Replacements in an antibody Fv against a HigA antidote protein

The target was the addiction module antidote protein, HigA family, from Enterobacterales: MKIEHPGKSLLFKLEQCGLSASELARKIGVPKNRITTIINGKRSITGDTALRLAHFFQSPPEYWLKLQLYFDLNEAKVKSEEEIQILPKFHMAESNRMSKDTNND

The starting Fv, with its heavy chain (HC) and light chain (LC) each numbered sequentially, was: VH: QVQLVQSGAEVKKPGSSVKVSCKASGGSISNYRTHWVRQAPGQGLEYLGYILPLRDVTNYNEKFKGRVTITADKSTSTAYMELSSLRSEDTAVYYCARVDNYDGTEYKEYWGQGTMVTVSS VL: DVVMTQSPLSLPVTLGQPASISCRSSQSLLDETQLQVLYWFQQRPGQSPRRLIYKGSDRDSGVPDRFSGSGSGTDFTLKISRVEAEDVGVYYCMQNLQPLRTFGQGTKLEIK

Predicted starting complex, target first:
Amino acid sequence: MKIEHPGKSLLFKLEQCGLSASELARKIGVPKNRITTIINGKRSITGDTALRLAHFFQSPPEYWLKLQLYFDLNEAKVKSEEEIQILPKFHMAESNRMSKDTNND
Amino acid sequence: QVQLVQSGAEVKKPGSSVKVSCKASGGSISNYRTHWVRQAPGQGLEYLGYILPLRDVTNYNEKFKGRVTITADKSTSTAYMELSSLRSEDTAVYYCARVDNYDGTEYKEYWGQGTMVTVSS
Amino acid sequence: DVVMTQSPLSLPVTLGQPASISCRSSQSLLDETQLQVLYWFQQRPGQSPRRLIYKGSDRDSGVPDRFSGSGSGTDFTLKISRVEAEDVGVYYCMQNLQPLRTFGQGTKLEIK
């Protein structure tokens, strides 16, 4: 499945809440164009934006950053997967397996 | 104010297709989800699906999957709903609706006037 | 799919008296931001639907304050404190937890 830019989730949230991009920008203290460029898929949700959204919506700050994380990983995969697949893997046979990635959420 | 103006009534034979238009009078449709809903005579509202033109996103009620196609033309600010393989139970008023919350200061939902589609032999 | 069930389906009311319409969803409509993603629509005879209530309880612009929405999770209510002749029509609840919407069956309000 295609991972959508988190701006689509932000746009849907505004629809659900009955807020415009302008109202949200004012409520979280950012320029309007930050919200509209995120919605249009031209700007990432940064930590600053995520903290402001989390405060306003009373949600975990990780919520928006996880959406951005999954989008960024998928974009990199689509762009570079064939190139990466031919690179060597680190392997420690018989002694240990590599540690599970703790940032996978 | 946004107005949604739909195409006129249509009479169709079973097995044919119908394409209903919904023109927005108040600017671009790129960032707005346009919904399609129908209502058979004397019956309730039945959801068909939506389009969000921003990233060419469409989604359909599974009941109509394979028969309904929703499209948009950004240059004319017009959304379309096409229903194929028409049956008599597809006789209904077809509505478009749009949530206008992108650049305004107030959340609003607009509905078109409805388009009567009659399927009869 | 989220199933929306309204009761009653037919509601005759004496002019000036209160009316109450119930809507139940097959799953909670509370999202991750504690928003109740439930809406109420009115359809007067011969007209397109009109949104009355969003977020479970917020009145849309121009909606009289005799209309109120309440409830949470799976159980929601639309109340009309004093029914007027112009309130005749069919009322629908609708969920928007996911971008695909589903409507209740409708409640036909009539003056008896």

Every structure and binding outcome here was computed, and none was measured.

The first mutant combined HC N101R and D103N in CDR-H3 and came out far behind the starting Fv, the initial reference, in the prediction. HC N101 had rested against target E15, while HC D103 had no steady partner. The mutant could not be placed reliably, so neither the bulkier arginine nor the lost negative charge could be singled out.

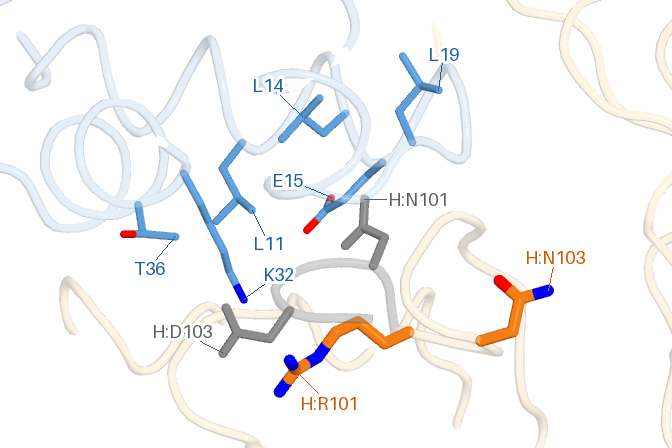
HC N101R and D103N are shown near target L11, L14 and E15, with old side chains gray, new ones orange and target residues blue. Only one of the repeated predictions is pictured each time, with dashes for its possible hydrogen bonds; some don't hold up in repeat predictions, and the text doesn't count them.

For LC P99M in CDR-L3, the predicted effect was negative. The proline had lain against target F12, and with methionine the binding arrangement became uncertain. Proline restricts the backbone, so it may have shaped the loop in a way that flexible methionine could not.

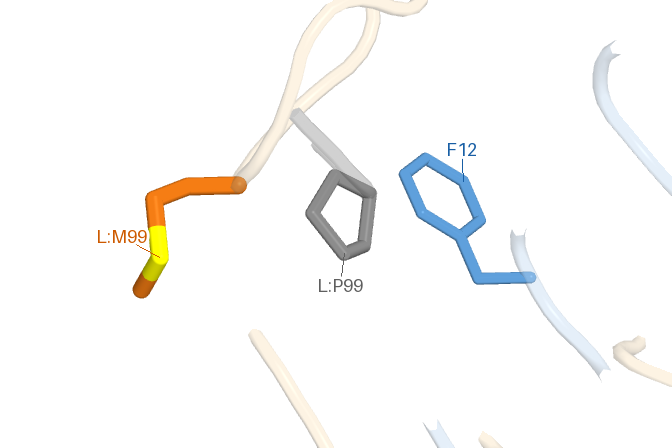
LC P99M is overlaid on the reference's pose beside target F12.

LC Q34N in CDR-L1 came out ahead in the prediction and became the reference. Glutamine had made no consistent contact, whereas asparagine hydrogen-bonded to the backbone of Q58 in a target loop. The shorter side chain probably presented its amide in a more suitable position.

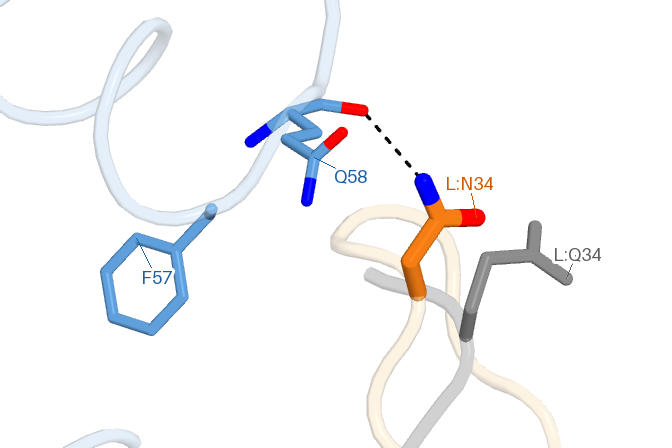
LC Q34N is shown with target F57 and Q58.

Pairing HC N101H with LC N34R left the prediction about level, and the reference stayed. Histidine lay against target L14 and E15, giving up the asparagine's hydrogen bonds to the target backbone at L11 and A21. LC R34 kept the bond to target Q58, suggesting that different polar side chains could supply it.

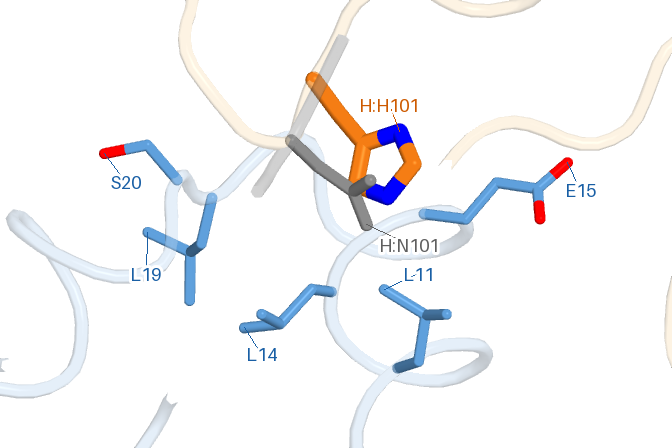
HC N101H appears beside target L11, L14 and E15.

HC V57D in CDR-H2, together with LC Y39V in CDR-L1, had a positive predicted effect, and both were carried forward. HC V57 had only grazed target K8, but aspartate formed a salt bridge with it. The LC replacement gave up packing and a backbone hydrogen bond at target Q16, and LC N96 lost contact with target F12. The new charge pair plausibly outweighed these losses, although neither replacement was tried alone.

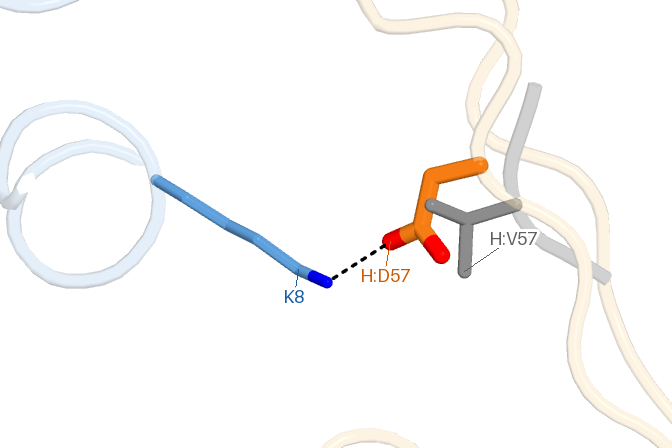
HC V57D is shown with target K8.

The mutant with HC H35R in CDR-H1 fell behind in the prediction. Histidine had scarcely reached target E15, and arginine formed a salt bridge there, so the contacts did not explain the result. Crowding or repulsion near HC R33, which already paired with that glutamate, was one possibility.

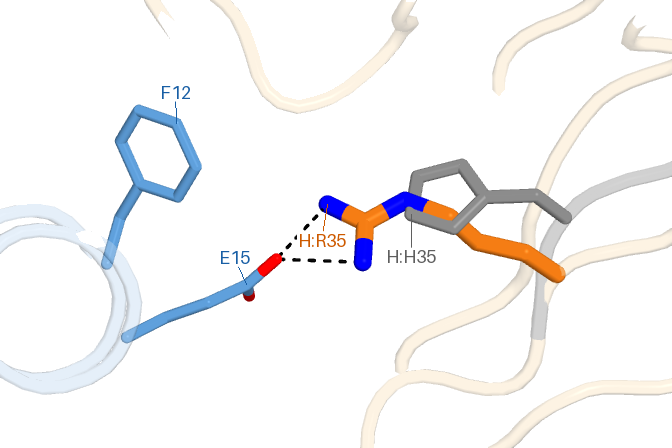
HC H35R appears with target F12 and E15.

The predicted effect of HC D57R was strongly negative. Aspartate had paired with target K8, and the arginine mutant had no dependable placement. Repulsion from the lysine would fit the order seen at this position, with the acidic variant first, the neutral one next and the basic one last.

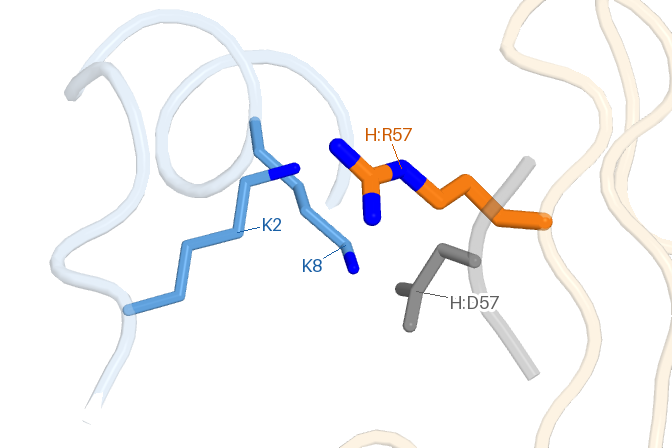
HC D57R is drawn with target K2 and K8.

HC R33K in CDR-H1 made little difference to the prediction and was not kept. Lysine preserved arginine's salt bridge to E15 on a target helix, suggesting that a positive charge within reach mattered more than the group carrying it.

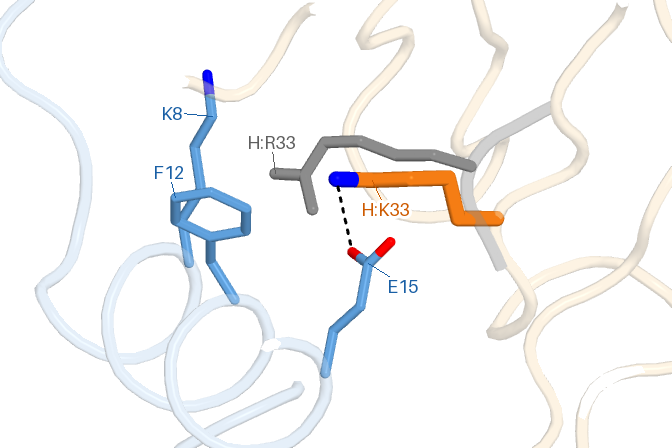
HC R33K is shown near target K8, F12 and E15.

With HC R55E in CDR-H2 and HC Y102W in CDR-H3, the next mutant came out far behind in the prediction. Glutamate gained a salt bridge to target K8 but lost arginine's hydrogen bond to the backbone of target I39. Tryptophan stayed against target L11 and I39 and kept the backbone bond to A21, but traded packing on L14 and A21 for T36. Either replacement could have been responsible.

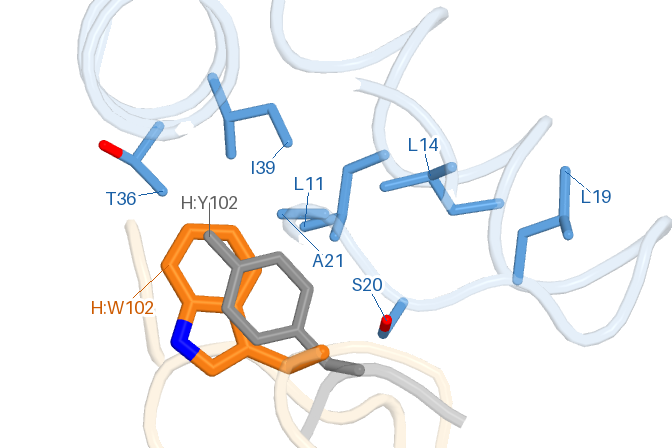
HC Y102W appears among target L11, L14, A21, T36 and I39.

HC L54F in CDR-H2, combined with HC N101Q, had a large negative predicted effect. Phenylalanine extended leucine's contact with target N40 to L11 and I39. HC N101 had bonded to the backbone of target L14 and L19 in this reference and touched E15 and G18, whereas glutamine bonded to target L11 and A21. The larger residues may have disturbed the fit of the loops, but their effects could not be separated.

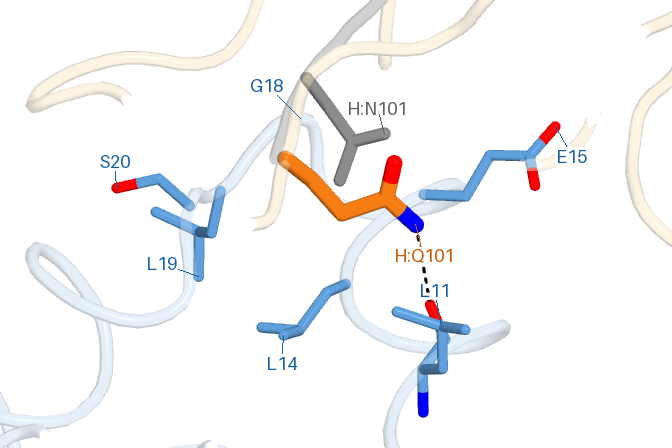
HC N101Q is drawn with target L11, L14, E15, G18 and L19.

HC V99Y in CDR-H3 put the mutant far behind in the prediction. Tyrosine retained valine's contact with target E15 and reached G18, while LC T33 gained contact with target Y63. Those additions did not account for the decline, though the ring may have been too large for a space suited to valine.

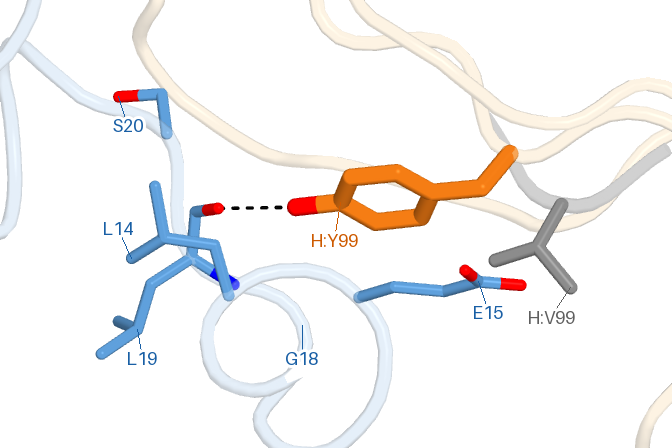
HC V99Y is shown beside target E15 and G18.

For HC R55Y the predicted effect was positive, and this mutant became the reference. Tyrosine preserved arginine's packing against target K8 and its hydrogen bond to the I39 backbone, and added a bond to the K8 backbone. It probably helped by bridging these two helical segments without placing a positive charge beside the lysine.

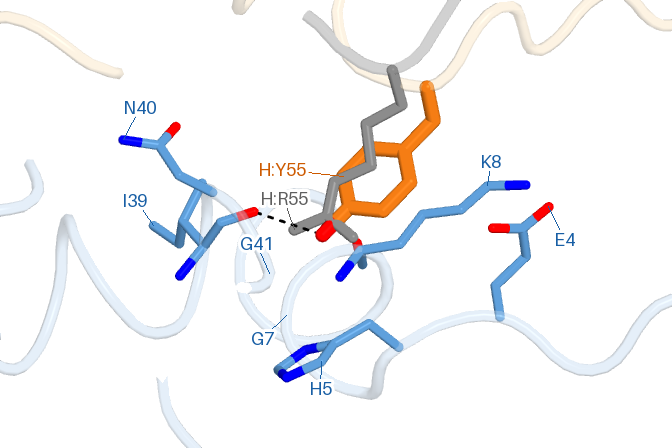
HC R55Y appears with target E4, K8, I39 and N40.

LC N96L in CDR-L3 came out about even in the prediction and was not adopted. Leucine still touched target F12 and added packing on E15 and Q16. The hydrogen bond to target Q16 survived, as it came from the binder's backbone. Gains elsewhere, including an HC N31 bond to target N40, may have been offset when HC Y102 lost its packing on target L11 and its bond to A21.

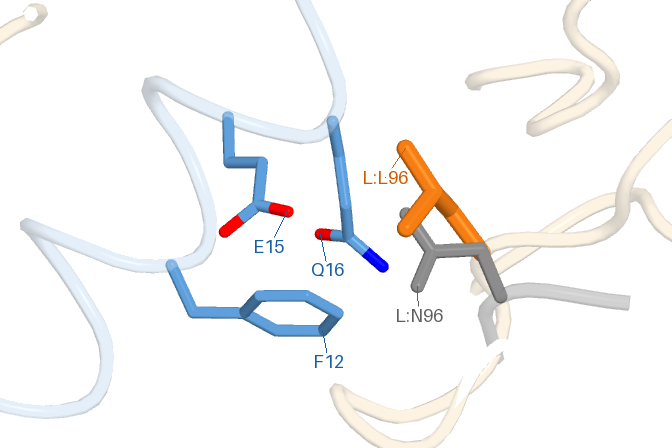
LC N96L is shown with target F12, E15 and Q16.

In the same loop, LC Q98Y left the prediction essentially unchanged, and the reference stood. Both side chains only brushed target F12, so the aromatic ring apparently found little to engage.

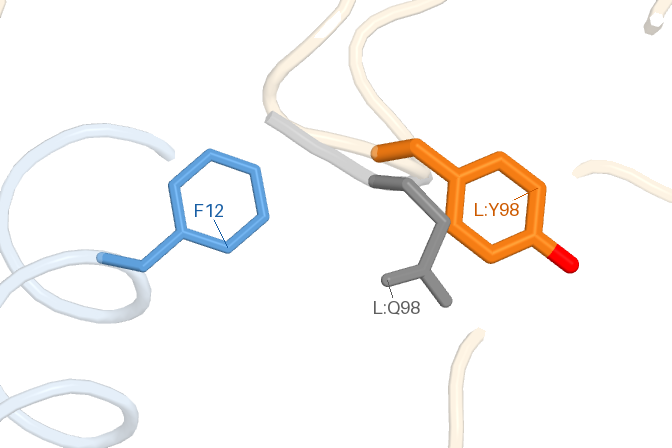
LC Q98Y is drawn beside target F12.

The combination of LC L35E in CDR-L1 and LC P99Y came out behind in the prediction. Glutamate lost leucine's nonpolar contact with target C17. Tyrosine kept proline's contact with target F12, reached K8 and hydrogen-bonded to E4, while several HC contacts shifted. Losing the leucine's packing, the proline's rigidity or both may have cost more than the new contacts returned.

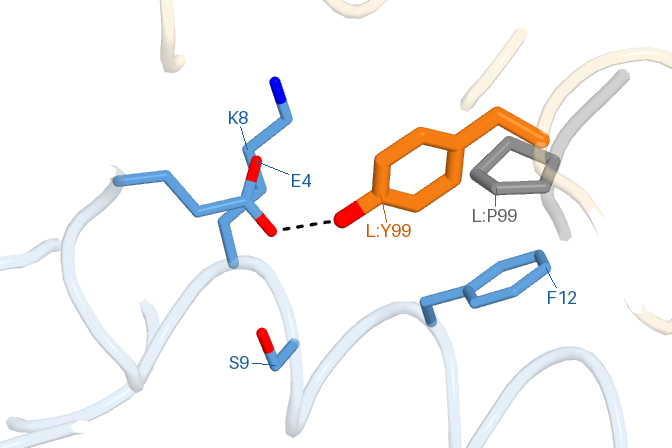
LC P99Y appears near target E4, K8 and F12.

Together, HC R33V and Y55L had a strongly negative predicted effect. Valine still touched target F12 but could not form the salt bridge to E15. Leucine stayed against target K8 but lacked tyrosine's bonds to the K8 and I39 backbone, and HC Y102 also lost its hold on target L11 and A21. Nonpolar packing seemed a poor substitute for the polar contacts, though each replacement's share was unknown.

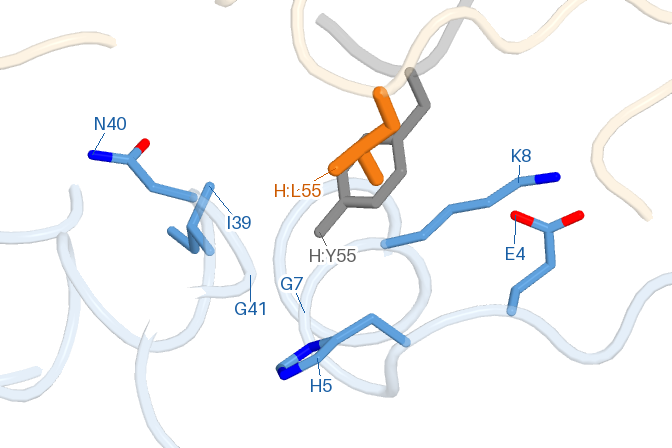
HC Y55L is shown with target K8, I39 and N40.

The best design overall carried HC R55Y and V57D with LC Q34N and Y39V, and came out far ahead of the start in the prediction, with a confidently modelled interface: VH: QVQLVQSGAEVKKPGSSVKVSCKASGGSISNYRTHWVRQAPGQGLEYLGYILPLYDDTNYNEKFKGRVTITADKSTSTAYMELSSLRSEDTAVYYCARVDNYDGTEYKEYWGQGTMVTVSS VL: DVVMTQSPLSLPVTLGQPASISCRSSQSLLDETNLQVLVWFQQRPGQSPRRLIYKGSDRDSGVPDRFSGSGSGTDFTLKISRVEAEDVGVYYCMQNLQPLRTFGQGTKLEIK

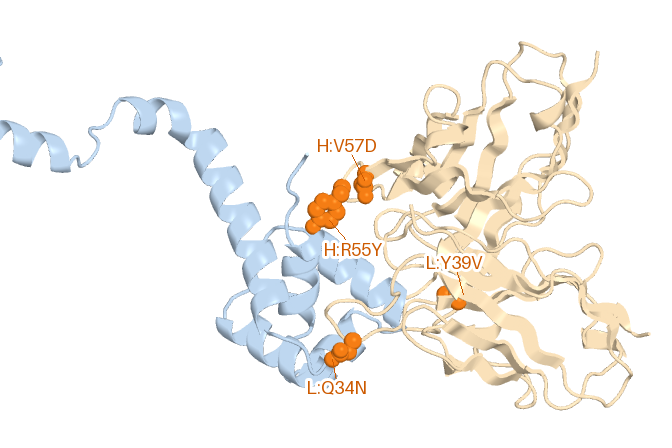
The final complex is shown with the target pale blue, the binder pale orange and the side chains that differ from the start as orange spheres.

Against this target, the predictions favored complementary charges: an acid at HC 57 facing target K8, and arginine or lysine at HC 33 facing target E15. They also favored hydrogen bonds to the target backbone, from tyrosine at HC 55 to K8 and I39, and from a polar residue such as asparagine at LC 34 to Q58. The best design retained HC Y102 against target L11, A21 and I39, LC L35 against target C17, and LC D31 and T33 at target K13, though none of these was varied alone.

The predictions preferred compact valine at HC 99 and proline at LC 99, and appeared to accept asparagine or histidine at HC 101. They argued against arginine at HC 35 or 57, a bulky ring at HC 99, and removing the polar groups at HC 33 and 55 together. Extra contacts or an extra salt bridge were not enough in themselves to improve predicted binding.